# Side-chain changes in a minibinder against a Bacillales group-specific protein

The starting design is a 94-residue minibinder that lays its third and fourth helices against its target, a group-specific protein from Bacillales.

Target sequence: MIQVQIDEKQVLDIARNEIKAKLEKVESEFVFWDLKTLCEKTCMSRSFVLETFFFLPDFPRHKVGTKWLIPAKEASEFLLKWLKQQPRS

Starting binder sequence: SKWVYVRKFQRILRKLKRGASLKRIASDARKIANDPSLARFARKFARFIIRRIAKGASVADLARLMEDFLDVMTEEAKADDEAIARGGRPSNNN

A model of the two together, with the target as the first chain:
């Protein structure tokens, strides 16, 4: 009886901590990247990005005022597909 | 400097917006692509314009792509000017 009640409290505490950790991760994720963040997240130089995929018509990019905003999820999906299409050498 | 080719692409964009034929735009882009005094990146983008025309891109699509290119490259050119004024180096796009 008491041991079962203690076990239930431990399970609830673990679940609560997991929910809290997920919420903190969501709050720290960017919805949009600027060009600098795009380069950092892809481990690619600015020159390489601009010379290869940035100006492709299907690459998701939006100019808002004076800033370039790249939707992070769509850009990641585009780049995974784009990488599969690159020649092996 | 990047200003050399930025101004050339600005001139082409003005012609496109004023109704120049895509054949004329491709001819102007080819002059950039074949000019060895211009940066490799500029020649590559000029060839990209030519390929887009060959694939049937609309005037509106080409204007958007050229505006995007010019917006990025103008900011790069300004950043290069600021870096040189501080004794630094221009970006690697040259």
């Amino acid at each position: 009886m008491i041991q079962v009640q203690i076990d239930e409290k431990q399970v609830l505490d673990i679940a609560r901590n997991e929910i809290k950790a997920k919420l903190e991760k969501v709050e720290s994720e960017f919805v949009f990247w600027d060009l600098k963040t795009l380069c950092e997240k892809t481990c690619m130089s600015r020159s390489f990005v601009l010379e290869t995929f940035f100006f492709l018509p299907d690459f998701p990019r939006h100019k808002v005022g004076t800033k370039w905003l790249i939707p992070a999820k769509e850009a990641s999906e585009f780049l995974l597909k784009w990488l599969k299409q690159q020649p092996r050498s | 400097s990047k200003w050399v080719y930025v101004r050339k692409f600005q001139r082409i964009l003005r012609k496109l917006k004023r109704g120049a034929s895509l054949k004329r735009i491709a001819s102007d882009a080819r002059k950039i692509a074949n000019d060895p005094s211009l940066a490799r990146f500029a020649r590559k983008f000029a060839r990209f314009i030519i390929r887009r025309i060959a694939k049937g891109a609309s005037v509106a699509d080409l204007a958007r792509l050229m505006e995007d290119f010019l917006d990025v490259m103008t900011e790069e050119a300004k950043a290069d000017d600021e870096a040189i004024a501080r004794g630094g180096r221009p970006s690697n796009n040259n």

The binder's Phe41, Phe48, Phe69 and Val72 cover a nonpolar patch formed by the target's Leu50, Phe54, Phe55, Leu56 and Trp68. Around it, the binder's Arg40, Asp68, Asp71 and Glu76 form salt bridges with the target's Glu51, Arg61, Lys63 and Arg46, respectively.

All structures and outcomes here are computed predictions, untested by experiment. Each variant is built on and compared with the reference, the best design so far, and every change is in the binder.

## Asp68Phe

The Asp68Phe variant's predicted grip on the target is far looser than before. In helix 4, Asp68 rests against the target's Phe55 and Trp68 while pairing with its Arg61. Phenylalanine might seem suited to the aromatic neighbours, but the variant has no reliable docked position. The lost charge and added bulk are both plausible causes.

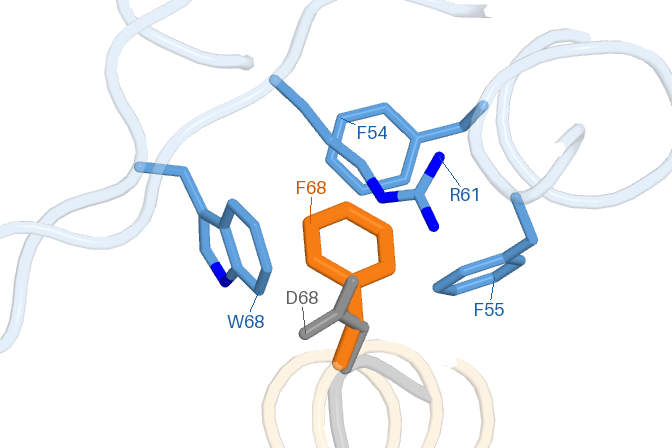
Asp68Phe is overlaid on the reference pose, with the old side chain gray, the new one orange, and target residues Phe54, Phe55, Arg61 and Trp68 blue. Each close-up shows one of several predicted models, with close polar atoms joined by dashes; some don't hold up in repeat predictions, and the text doesn't count them.

## Phe41Ile

Phe41Ile appears beneficial to predicted binding. This helix 3 position keeps its contacts with the target's Leu50 and Glu51 but no longer reaches Phe55. The binder's Lys44 trades a hydrogen bond to the backbone of target Glu51 for a salt bridge, and binder Asn93 loses its hydrogen bond to target Ser47. The smaller side chain may let the helix settle more comfortably. This variant becomes the reference.

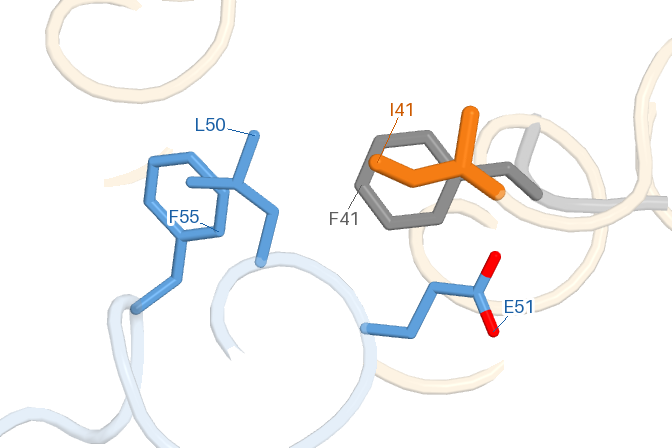
Phe41Ile is shown beside the target's Leu50, Glu51 and Phe55.

## Arg40Val

The binder is altered by Arg40Val, and its modelled grip stays about as it was. Arginine in helix 3 forms a salt bridge with the target's Glu51, which valine only grazes. That bridge seems dispensable, perhaps because the binder's Lys44 pairs with the same glutamate. The reference keeps Arg40.

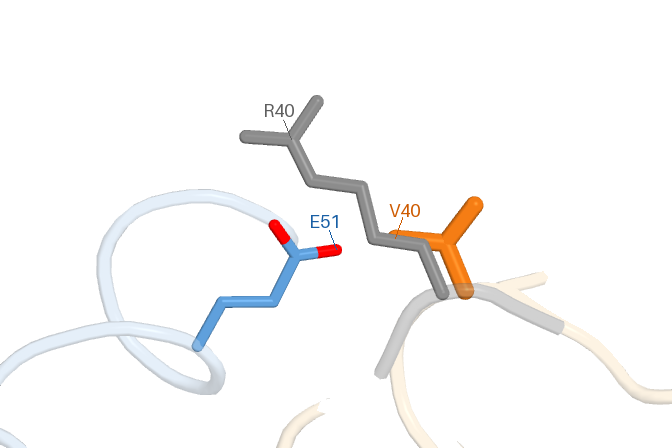
Arg40Val is shown with the target's Glu51.

## Phe45Glu

Phe45Glu pushes predicted binding sharply downward. From helix 3, Phe45 lies against the target's Phe55, whereas glutamate scarcely reaches it. Packing also disappears between binder Phe48 and target Phe55, and between binder Glu76 and target Arg46. A carboxylate is costly to strip of water and probably suits this nonpolar surface poorly. The change is dropped.

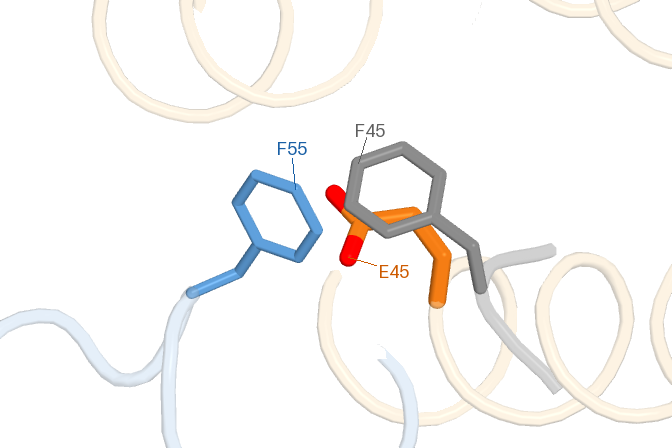
Phe45Glu is shown with the target's Phe55.

## Lys44His and Leu65Trp

With Lys44His and Leu65Trp, the computed grip is much looser than before. Histidine gives up lysine's salt bridge and most of its contact with the target's Glu51. In helix 4, tryptophan meets the target's Pro57 as leucine does, but binder Phe48 parts from target Phe55 and Leu56. The large ring may wedge the surfaces apart, although the two changes cannot be judged separately. Neither is kept.

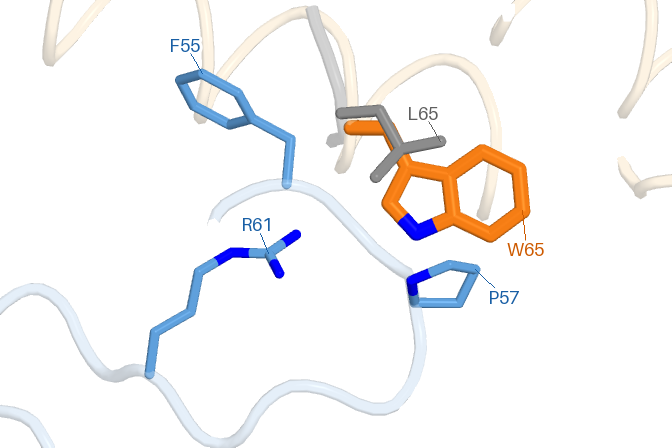
Leu65Trp is shown among the target's Phe55, Pro57 and Arg61.

## Phe48Leu and Arg52Met

Together, Phe48Leu and Arg52Met appear beneficial to modelled binding. Both lie in helix 3. Leucine preserves the contacts with the target's Phe55 and Leu56, while methionine settles against its Pro57, which arginine only brushes. Binder Leu65 gains contact with target Phe55, though binder Lys44 loses its salt bridge. Better nonpolar coverage of the target loop is a likely explanation, but neither change can take sole credit. Both enter the reference.

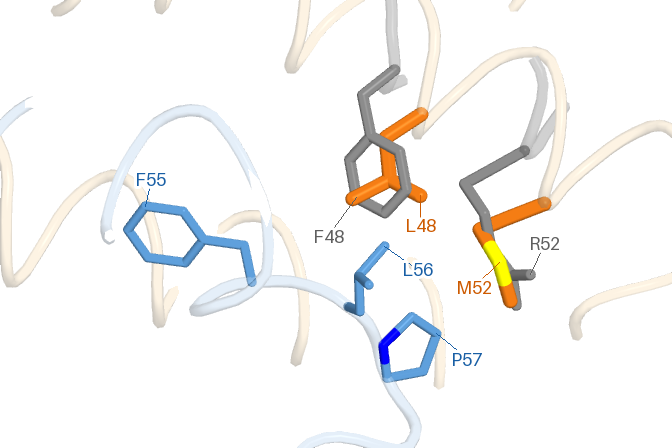
Phe48Leu and Arg52Met are shown with the target's Phe55, Leu56 and Pro57.

## Arg89Lys

Altering the binder by Arg89Lys leaves its expected grip much as it was. Neither side chain makes lasting contact with the target from this loop position, and the positive charge is preserved. Arg89 stays.

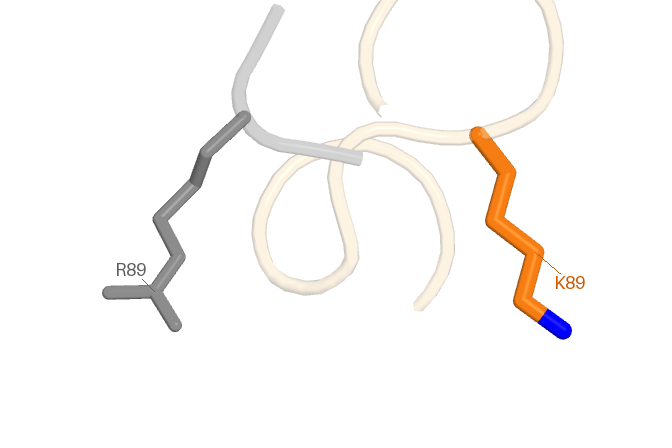
Arg89Lys is shown with the old binder overlaid on the new pose and no target residue near enough to draw.

## Asp71Ser

Basically, Asp71Ser moves predicted binding neither up nor down. In helix 4, serine still lies against the target's Lys63 and replaces aspartate's salt bridge with a hydrogen bond. A small polar partner apparently serves about as well as a charged one. The reference retains Asp71.

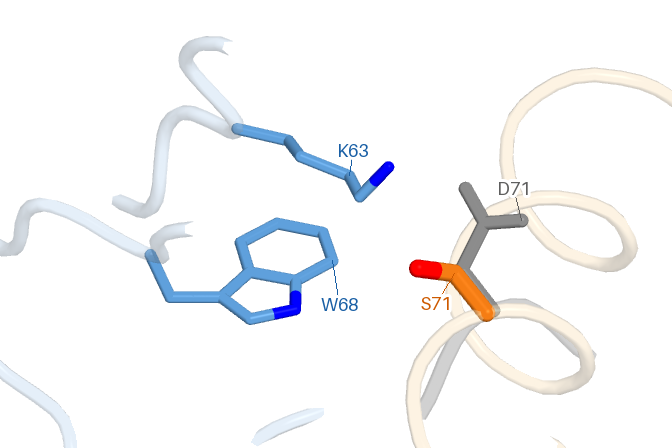
Asp71Ser is shown beside the target's Lys63 and Trp68.

## Lys44Asn and Phe45Trp

The variant carrying Lys44Asn and Phe45Trp has a far looser predicted grip. The shorter asparagine loses most of lysine's contact with the target's Glu51. Tryptophan still meets target Phe55, but binder Leu65 no longer does. Lost reach at position 44, crowding at position 45, or both could be responsible. The reference is unchanged.

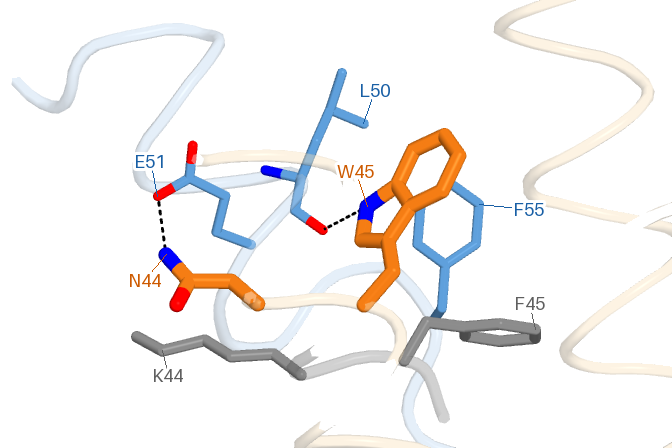
Lys44Asn and Phe45Trp are shown with the target's Leu50, Glu51 and Phe55.

## Phe45Asp

Phe45Asp appears highly detrimental to computed binding. The ring that lies against the target's Phe55 is gone, and the binder cannot be placed with confidence. With glutamate also faring badly here, position 45 seems to need a nonpolar surface. Phe45 remains.

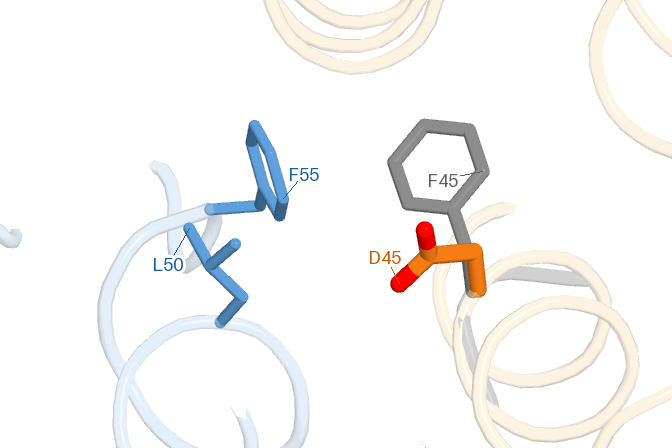
Phe45Asp is overlaid on the reference pose near the target's Leu50 and Phe55.

## Phe69Ile

The binder is altered by Phe69Ile, and its predicted grip is thereby greatly loosened. Isoleucine in helix 4 still touches the target's Phe55, but binder Leu48 loses both target Phe55 and Leu56. A restored salt bridge from binder Lys44 and a new contact between binder Phe45 and target Leu50 do not compensate. The flat ring may support neighbouring packing in a way that a branched chain cannot. Phe69 is retained.

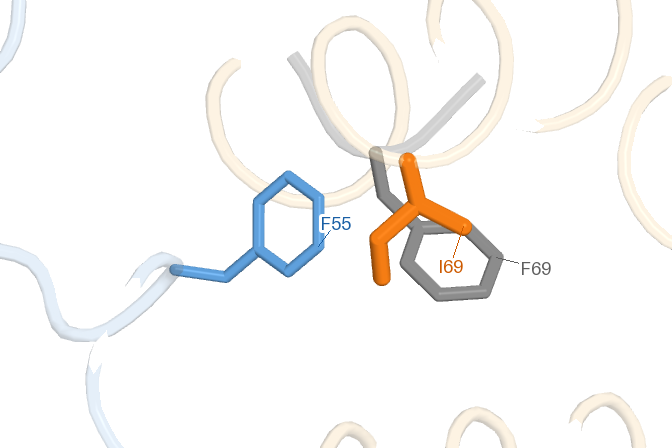
Phe69Ile is shown with the target's Phe55.

## Val72Ser and Glu76Gly

Val72Ser and Glu76Gly together push modelled binding steeply downward. Valine's packing against the target's Leu50, Phe55 and Trp68 gives way to a hydrogen bond with that tryptophan. Glycine abandons the packing and salt bridge with target Arg46, and its flexibility may also weaken helix 4. Either change could account for the decline, and neither is carried forward.

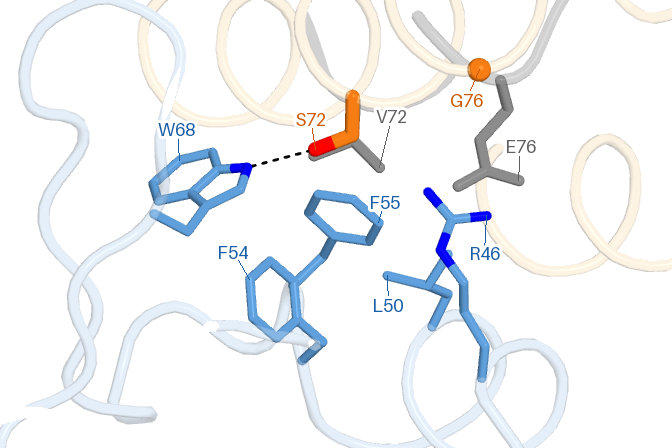
Val72Ser and Glu76Gly are shown with the target's Arg46, Leu50, Phe54, Phe55 and Trp68.

## Asp61Leu

The Asp61Leu variant's predicted grip is tighter than before. Aspartate at this helix 4 position has no persistent target contact, whereas leucine rests on the target's Pro57. Binder Leu65 moves from target Phe55 to Pro57, binder Lys44 regains its salt bridge, and binder Leu48 loses target Leu56. Proline's ring is nonpolar, so surrounding it with hydrocarbon probably extends the interface usefully. This variant becomes the reference.

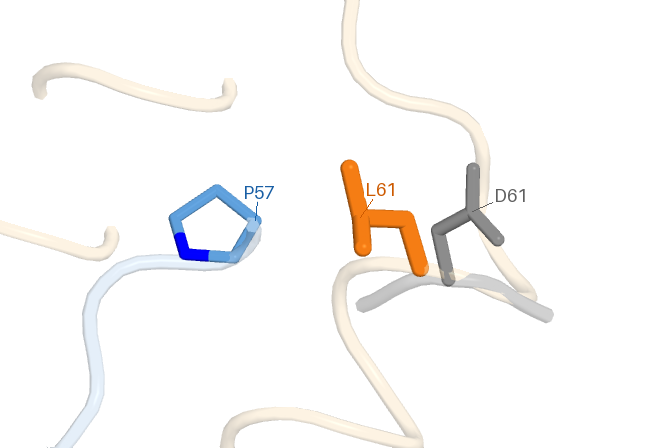
Asp61Leu is shown with the target's Pro57.

## Ile41Val

Ile41Val appears inconsequential for predicted binding. Valine, one carbon smaller, still contacts the target's Leu50 and Glu51. Binder Met73 now reaches target Leu50 and Phe55, and binder Leu48 regains target Leu56, while binder Lys44 loses its salt bridge. These shifts may roughly cancel. The reference keeps Ile41.

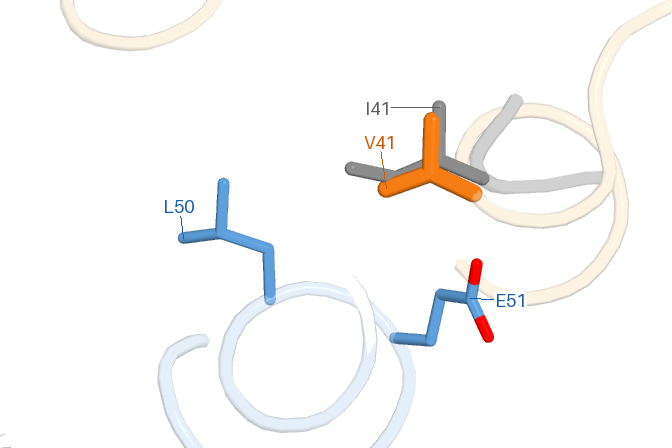
Ile41Val is shown beside the target's Leu50 and Glu51.

## Asp68Phe in the current reference

Asp68Phe is now applied to the updated binder, whose computed grip is thereby severely loosened. Aspartate's packing against the target's Phe55 and Trp68 and its bridge to Arg61 again give way to an uncertain placement. The gains elsewhere evidently cannot offset this change, so Asp68 stays.

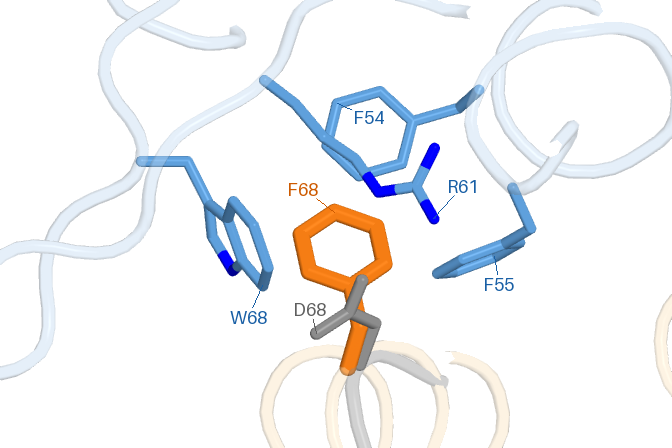
Asp68Phe is overlaid on the reference pose among the target's Phe54, Phe55, Arg61 and Trp68.

## Lys2Arg

Basically, Lys2Arg leaves expected binding where it is. This helix 1 position keeps its charge and has no stable target contact with either side chain. Binder Met73 gains a contact with target Phe55, without evident benefit. The change is not adopted.

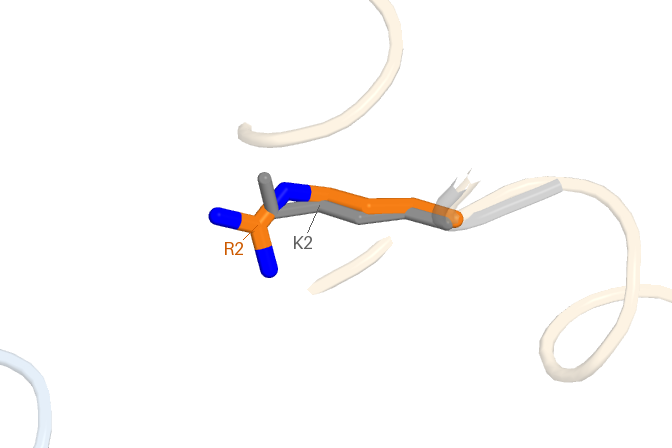
Lys2Arg is shown with no target residue close enough to draw.

## Asp71Thr

The Asp71Thr variant's modelled grip is far looser than before. Threonine loses aspartate's packing and salt bridge with the target's Lys63, the binder shifts, and its Lys44 no longer pairs with target Glu51. Since serine is tolerated in an earlier reference, lost charge alone is an unlikely explanation. Threonine's extra methyl group, branching close to the backbone, may fit this helical site poorly. Asp71 remains.

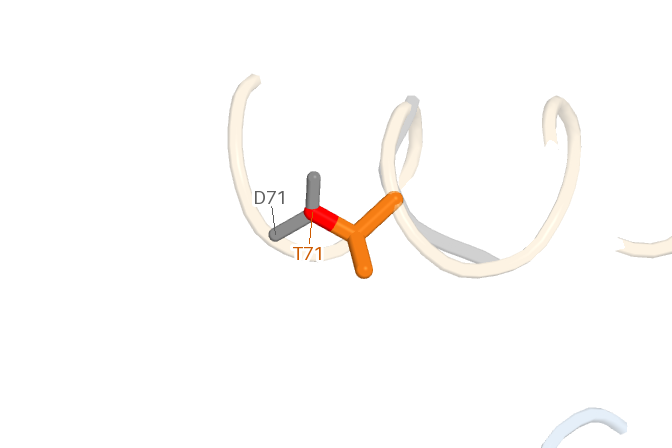
Asp71Thr is shown with the old binder overlaid on the new pose and no target residue within drawing range.

## Asp68Met and Phe69Asp

Asp68Met with Phe69Asp appears strongly detrimental to predicted binding. No dependable bound arrangement emerges. The pair removes the charged partner of the target's Arg61 and replaces a ring beside its Phe55 with a carboxylate. Both binder positions are sensitive to other single changes, so either could contribute. Neither change is kept.

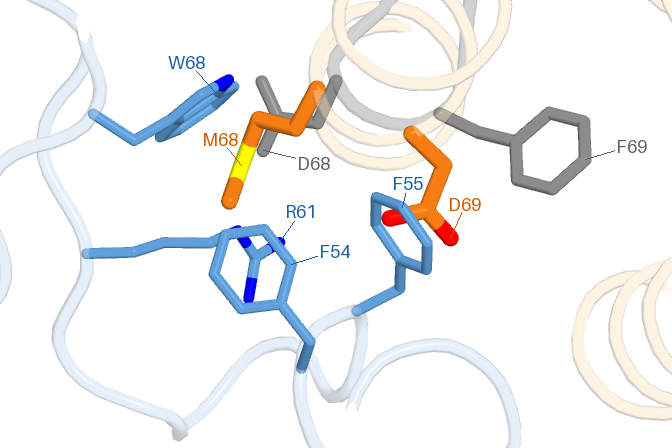
Asp68Met and Phe69Asp are overlaid on the reference pose near the target's Phe54, Phe55, Arg61 and Trp68.

## Phe41Ile, Phe48Leu, Arg52Met and Asp61Leu combined

The best design carries these four changes and is predicted, with a confidently modelled interface, to bind far better than the start.

Final binder sequence: SKWVYVRKFQRILRKLKRGASLKRIASDARKIANDPSLARIARKFARLIIRMIAKGASVALLARLMEDFLDVMTEEAKADDEAIARGGRPSNNN

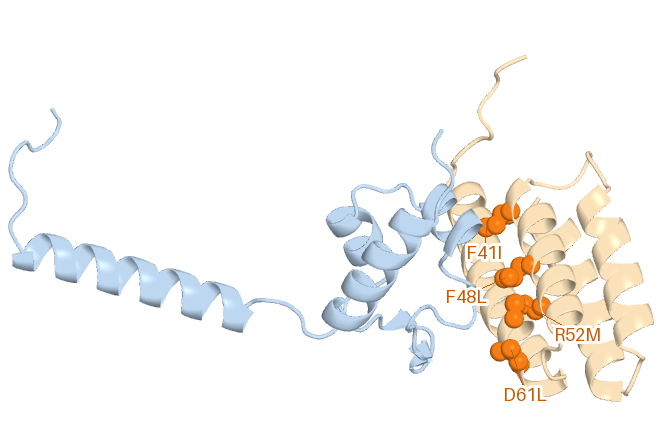
The whole complex shows the target in pale blue, the binder in pale orange, and side chains that differ from the start as orange spheres.

The predictions favor a nonpolar core around the target's Phe55 and Leu50, supplied by binder Phe45, Phe69 and Val72, with isoleucine or valine at position 41. They also favor covering the target's loop through Pro57 with binder Leu61 and the jointly tested Leu48 and Met52.

Among the binder's polar positions, aspartate is favored at 68, opposite target Arg61, and aspartate or serine at 71, opposite target Lys63. Binder Glu76 may help through target Arg46, though it is never changed alone, while individual salt bridges to target Glu51 seem expendable. The binder changes to avoid are acids at 45, phenylalanine at 68, isoleucine at 69 and threonine at 71. Tryptophan at 45 or 65 is also suspect, although each is tried only alongside the loss of Lys44.